# A nanobody on the helical face of an HPt domain

The nanobody in this study covered a mostly helical surface of a bacterial HPt domain-containing protein. Leucines and other nonpolar side chains lay there among acidic and polar ones, beside a short loop.

Target sequence: MNFKESAENLGLEEDEYLELIDLFVEVGKTDLDKLQSGIDDENAEEVAKAAHSLKGASGNLGLMEFFQIAKKIEEKGRNGQLEGTAEATRALKERLKAVAEFSRSA

Starting nanobody: QVQLQESGGGLVQAGGSLRLSCKASGIDLDDFIVTWYRQAPGKERELVALIIDPEMTKTVDSVKGRFTISRDNVQNTVYLEMNNLKPEDTAVYYCNAKNVGLKINYWGQGTQVTVSS

Residues are numbered sequentially along each chain, without an antibody numbering scheme. All structures and effects on binding were computed by a model, and none was measured. Each design was built on the best design so far and compared with it.

## 1. Position 98

The first mutation was K to Y at position 98, in CDR3, where the lysine lay against target N9 and L10. The prediction stayed about level, and the starting design was retained. Tyrosine kept both neighbors and added a hydrogen bond to N9, but binder G101 lost its backbone bond to target G59, perhaps cancelling the gain.

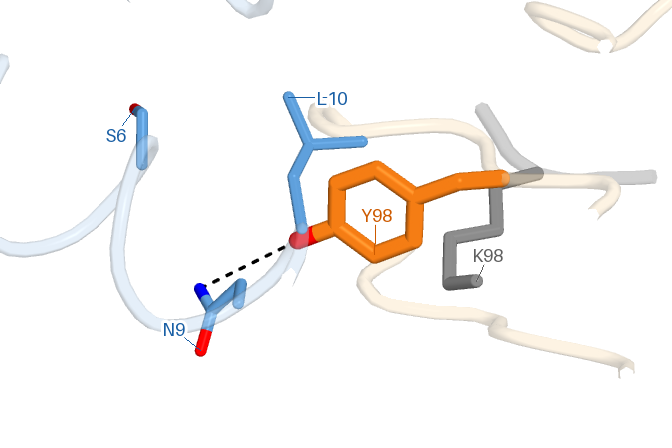
K to Y at position 98 near target S6, N9 and L10, with the old side chain gray, the new one orange and the target's residues blue. The close-ups each come from a single predicted structure, whose polar contacts are dashed; the text counts only contacts that most of the models share.

## 2. Position 32

In CDR1, F to L at position 32 replaced a ring that only grazed target N60. The model saw little difference, and the mutation was dropped. Leucine was equally peripheral, suggesting that little depended on the ring.

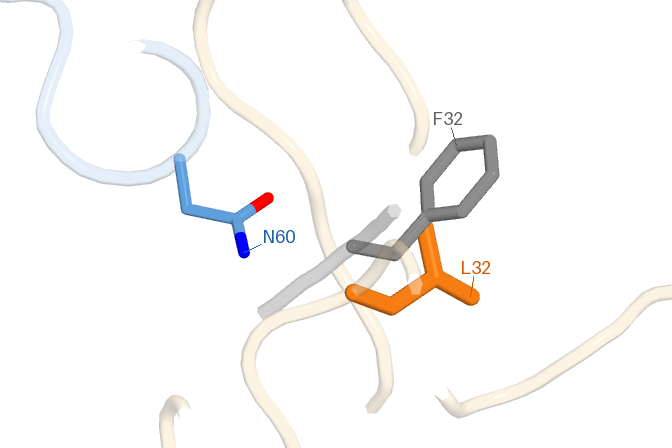
F to L at position 32, beside target N60.

## 3. Position 100

V to H at position 100 altered a CDR3 residue nestled among target S6, N9, L10, N60 and L61. Predicted binding was essentially unchanged, so valine stayed. Histidine hydrogen-bonded to N9 and reached G62, but drew away from N60 and L61, apparently an even trade.

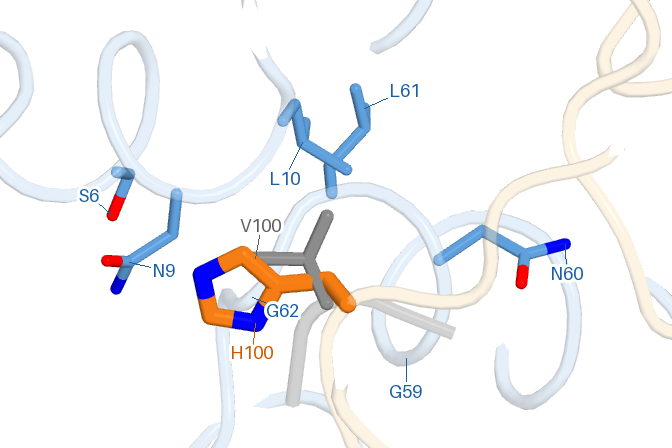
V to H at position 100, among target S6, N9, L10, N60, L61 and G62.

## 4. Position 58

The CDR2 lysine changed by K to H at position 58 had touched target E16 and L20 and formed a salt bridge with E19. This design tied with the start in the prediction and was set aside. Histidine merely brushed E19 and L20, so the salt bridge seemed dispensable.

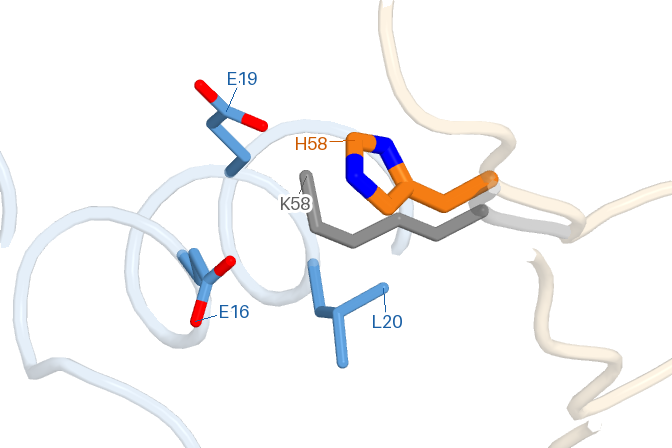
K to H at position 58, with target E16, E19 and L20.

## 5. Positions 32, 50 and 98

This design combined F to L at position 32, L to R at position 50 and K to Y at position 98. The phenylalanine had grazed target N60, the CDR2 leucine had rested on L12 and L20, and the lysine on N9 and L10.

It came out behind in the prediction and was discarded. The model could not place the nanobody with confidence. Since the other mutations had each been neutral alone, a charged arginine against target leucines was the likeliest cause, though it was never tested separately.

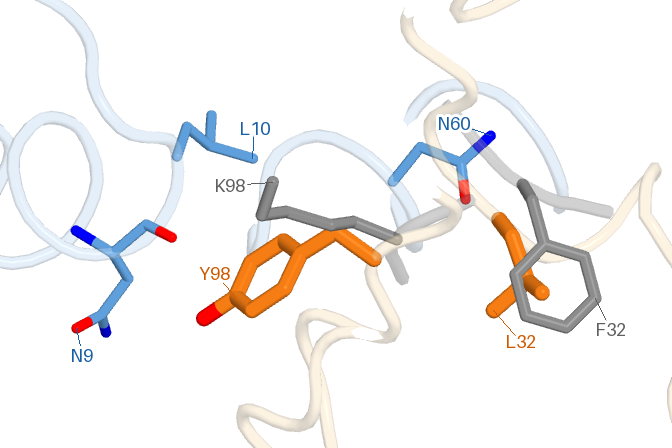
K to Y at position 98 and F to L at position 32, with target N9, L10 and N60.

## 6. Position 101

G to P at position 101 replaced a CDR3 glycine whose backbone hydrogen-bonded to that of target G59. By the model, this design was far more likely to bind, and it became the best design so far.

Proline cannot donate a backbone hydrogen bond, but its ring settled against target G59, N60, M64 and F67. Binder D30 gained a hydrogen bond to target H52, K98 to the backbone of target N9, and the V100 backbone to target N60. Added nonpolar contact and a stiffer loop probably outweighed the losses, which included binder Y37's bond to target L10.

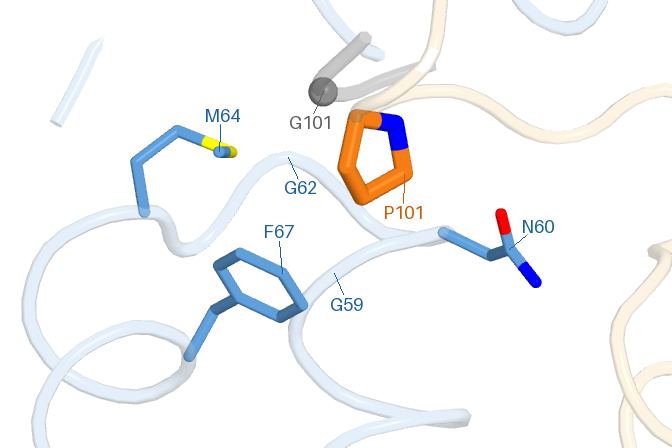
G to P at position 101, with target G59, N60, M64 and F67.

## 7. Position 58

K to H at position 58 was tried again alongside P101, with the lysine still touching target E16 and L20 and paired with E19. The design came out ahead in the prediction and was carried forward. Histidine now lay against E16 and hydrogen-bonded to it. That bond had been absent in design 4, so the mutation's value apparently depended on how the rest of the nanobody sat.

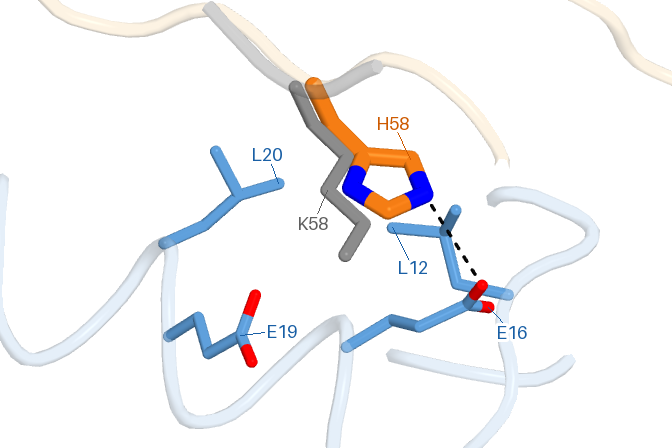
K to H at position 58, with target L12, E16, E19 and L20.

## 8. Position 99

N to H at position 99 changed a CDR3 residue that by then only skimmed target N60. The prediction hardly moved, and asparagine remained. Histidine made the same marginal contact, seemingly adding nothing.

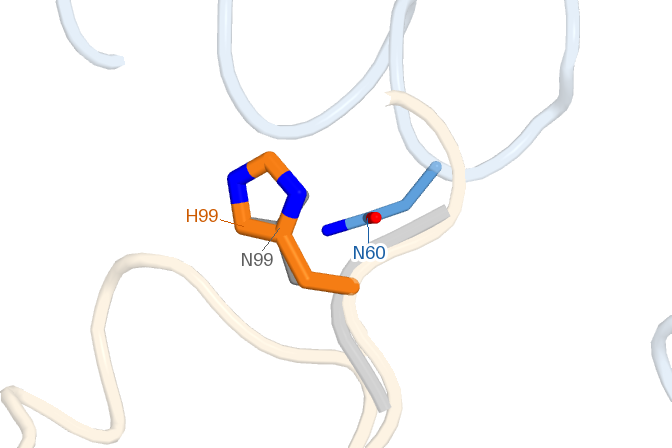
N to H at position 99, beside target N60.

## 9. Positions 31, 56 and 57

The mutations were D to G at position 31, M to Y at position 56 and T to S at position 57. The aspartate's backbone had bonded to target N60, the methionine had contacted F24, A57 and L61, and the threonine had brushed L20 and L23.

The model judged this design much less likely to bind, and it was dropped. Glycine and serine preserved the old contacts, while tyrosine shifted from L61 toward L23 and V27, and binder I52 lost target A57. A bulky ring or a looser CDR1 might have been responsible, but the effects could not be separated.

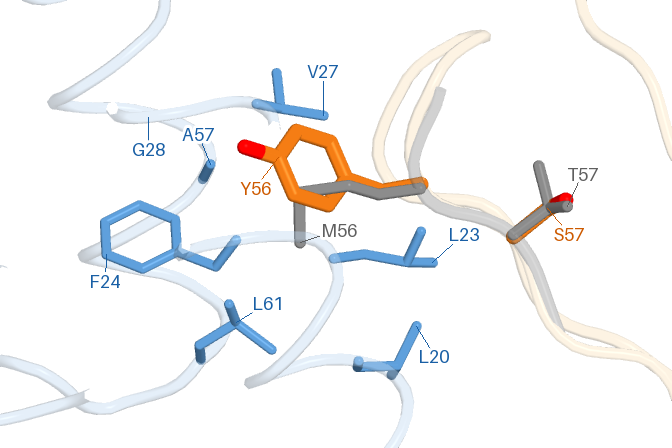
M to Y at position 56 and T to S at position 57, with target L20, L23, F24, V27, A57 and L61.

## 10. Positions 30, 32 and 55

D to E at position 30 came with F to L at position 32 and E to S at position 55. The old residues had, respectively, hydrogen-bonded to target H52, grazed N60 and leaned on V27.

The combination fell behind in the prediction and was not kept. Positions 30 and 32 lost steady contact, serine only skimmed L23 and V27, and binder M56 left target A57. Binder D31 took over the H52 bond. Small losses may have accumulated, with no clear single cause.

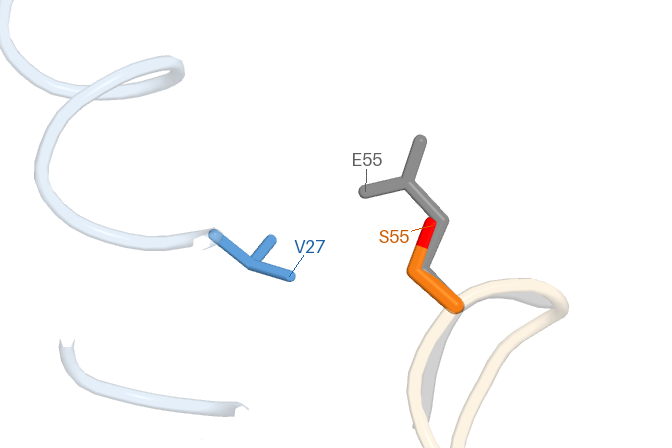
E to S at position 55, beside target V27.

## 11. Position 55

E to G at position 55 removed the CDR2 side chain that leaned on target V27. The model rated the design about equal, and glutamate was retained. Glycine made little contact, while binder M56 reached target L23 and the H52 bond again passed from binder D30 to D31. The glutamate appeared to contribute little.

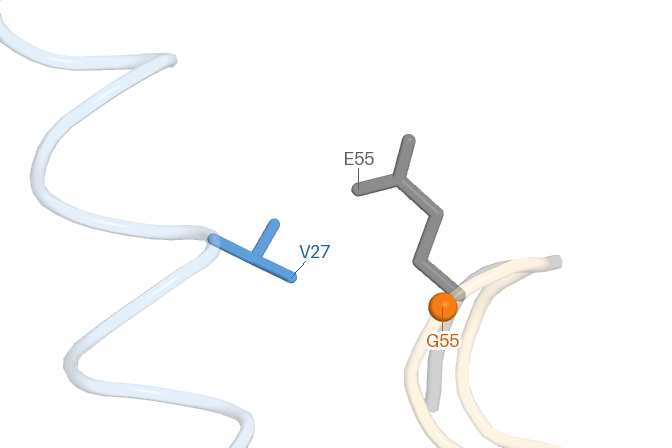
E to G at position 55, beside target V27.

## 12. Position 50

L to A at position 50 shortened the side chain resting on target L12 and L20. This design came out far behind in the prediction and was rejected. Alanine made no steady contact, and binder V100 lost its bond and P101 its contact with target N60. The leucine probably filled a hydrophobic space and thereby helped to seat CDR3.

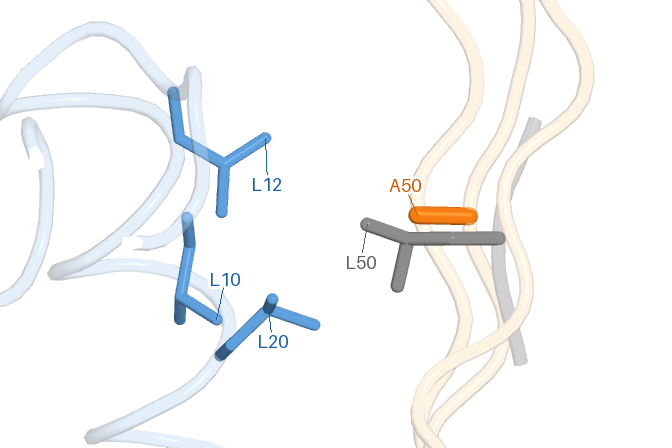
L to A at position 50, with target L10, L12 and L20.

## 13. Position 101

P to S at position 101 replaced the ring lying against target G59, N60 and F67. Binding became much less likely, by the model, so proline stayed. Serine touched G59 and M64 but not N60 or F67. Like glycine, it lacked the nonpolar ring and backbone restraint that seemed to suit this site.

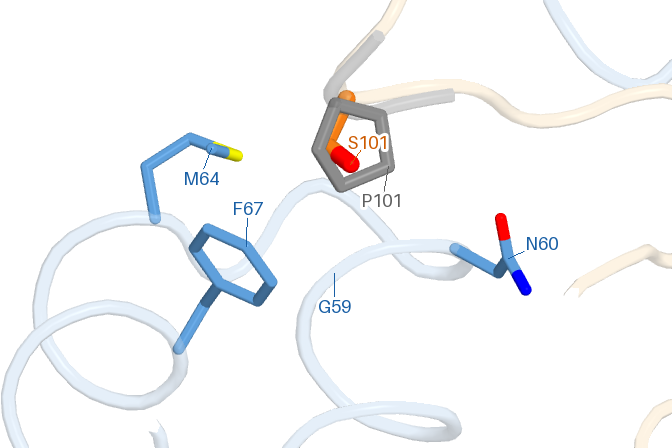
P to S at position 101, with target G59, N60, M64 and F67.

## 14. Position 52

In CDR2, I to L at position 52 reshaped a side chain touching target A57 and L61. The prediction was much the same, and isoleucine was kept. Leucine held L61 and exchanged A57 for L20, suggesting that either hydrophobic shape fitted.

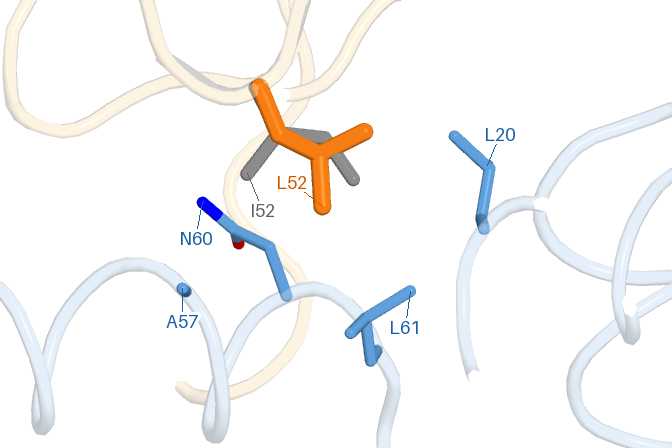
I to L at position 52, with target L20, A57 and L61.

## 15. Position 52

The same isoleucine, against target A57 and L61, was changed by I to T at position 52. The model found this design less likely to bind, and it went no further. Threonine lost both partners and only brushed N60. It was probably too small and polar for a patch that had accepted leucine.

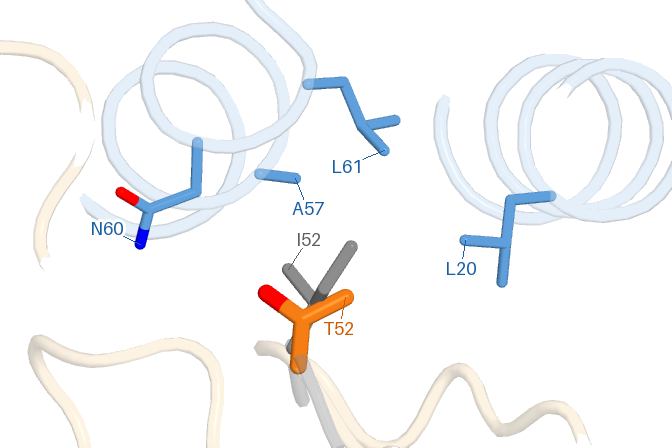
I to T at position 52, with target A57, N60 and L61.

## 16. Position 104

I to L at position 104 involved a CDR3 residue with no lasting target contact. The prediction showed no real change, and the mutation was left out. Leucine also stayed clear of the target, which likely explained the indifference.

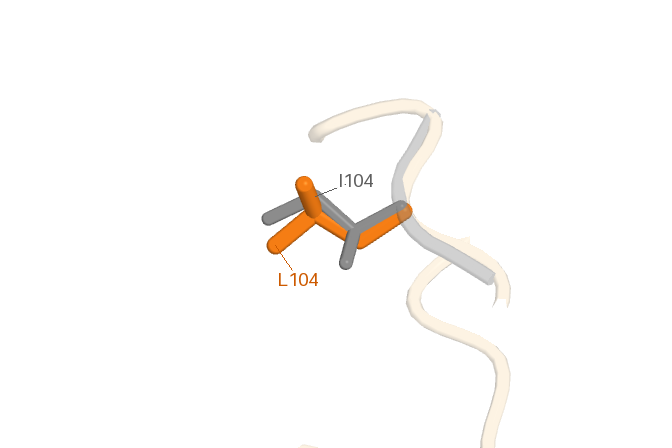
I to L at position 104, with no target residue close enough to be drawn.

## 17. Positions 33, 50 and 55

This design joined I to H at position 33, L to I at position 50 and E to F at position 55. The CDR1 isoleucine had contacted target L10 and N60, the leucine L12 and L20, and the glutamate V27.

It trailed far behind in the prediction and was abandoned. Histidine kept its neighbors and hydrogen-bonded to N60, while phenylalanine only grazed L23 and V27. The new isoleucine touched L10 instead of L12 and L20, and binder P101 lost target N60. These losses echoed design 12 and pointed to position 50, without isolating it.

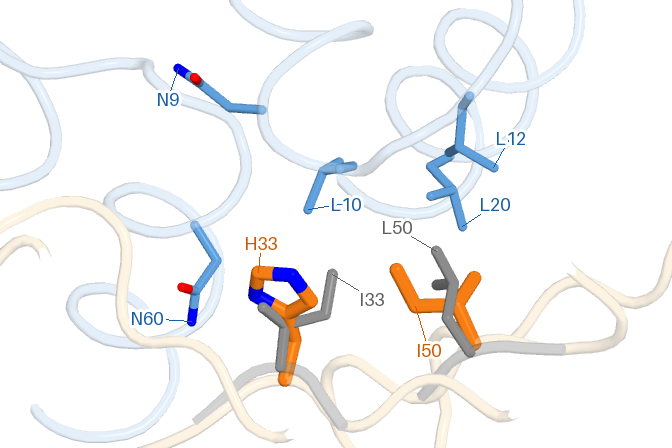
I to H at position 33 and L to I at position 50, with target L10, L12, L20 and N60.

## 18. Positions 30, 33 and 56

D to E at position 30 was combined with I to V at position 33 and M to I at position 56. The aspartate had bonded to target H52, the isoleucine had touched L10 and N60, and the methionine F24, A57 and L61.

By the model, this design was more likely to bind, and all its mutations were kept. Glutamate only brushed H52, and valine preserved the L10 and N60 contacts. The new isoleucine lay along target L20, L23, F24 and V27. Its fit on that hydrophobic stretch was a plausible reason, although no mutation was tested alone.

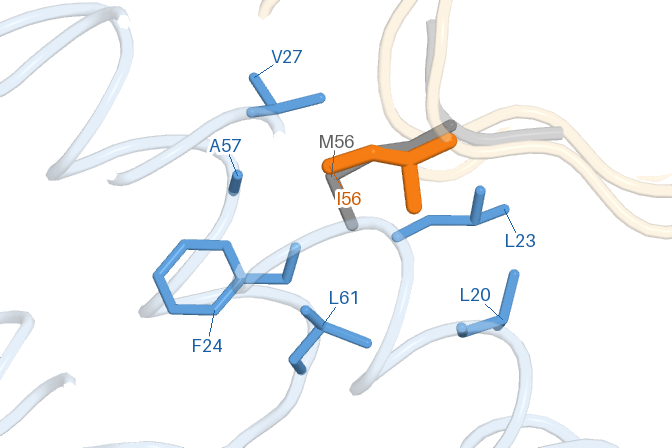
M to I at position 56, with target L20, L23, F24, V27, A57 and L61.

## What the target asked of a binder

Design 18 was the best overall, with a confidently modelled interface, and came out far ahead of the start in the prediction. It carried the new residues E30, V33, I56, H58 and P101.

Final nanobody: QVQLQESGGGLVQAGGSLRLSCKASGIDLEDFVVTWYRQAPGKERELVALIIDPEITHTVDSVKGRFTISRDNVQNTVYLEMNNLKPEDTAVYYCNAKNVPLKINYWGQGTQVTVSS

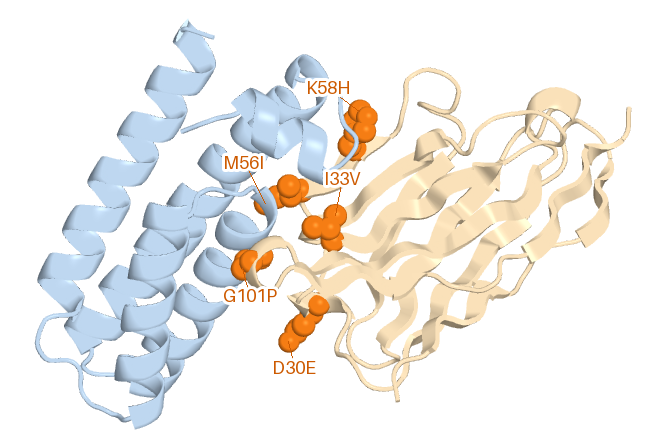
The final complex, with the target pale blue, the binder pale orange and side chains that differ from the start as orange spheres.

The predictions favored a largely nonpolar interface. The clearest preferences were proline at binder position 101, against target G59, N60 and F67, and leucine at 50, over target L12 and L20. Position 52 suited isoleucine or leucine near target L61. The best design also placed valine at 33 against target L10 and isoleucine at 56 along target L20 to V27, though their separate contributions were unresolved.

Hydrogen bonds complemented this packing. Binder H58 bonded to target E16 and was favored once P101 was present. Binder D31 bonded to target H52, K98 to the backbone of target N9, and the backbones of D31 and V100 to target N60. Positions 32, 55, 99 and 104 tolerated the single mutations tried.

The predictions argued against glycine or serine at 101, a small polar residue at 52 and a shortened side chain at 50, and less certainly against charge or altered branching at 50. An added hydrogen bond did not help in the model when nonpolar contact was lost along with it.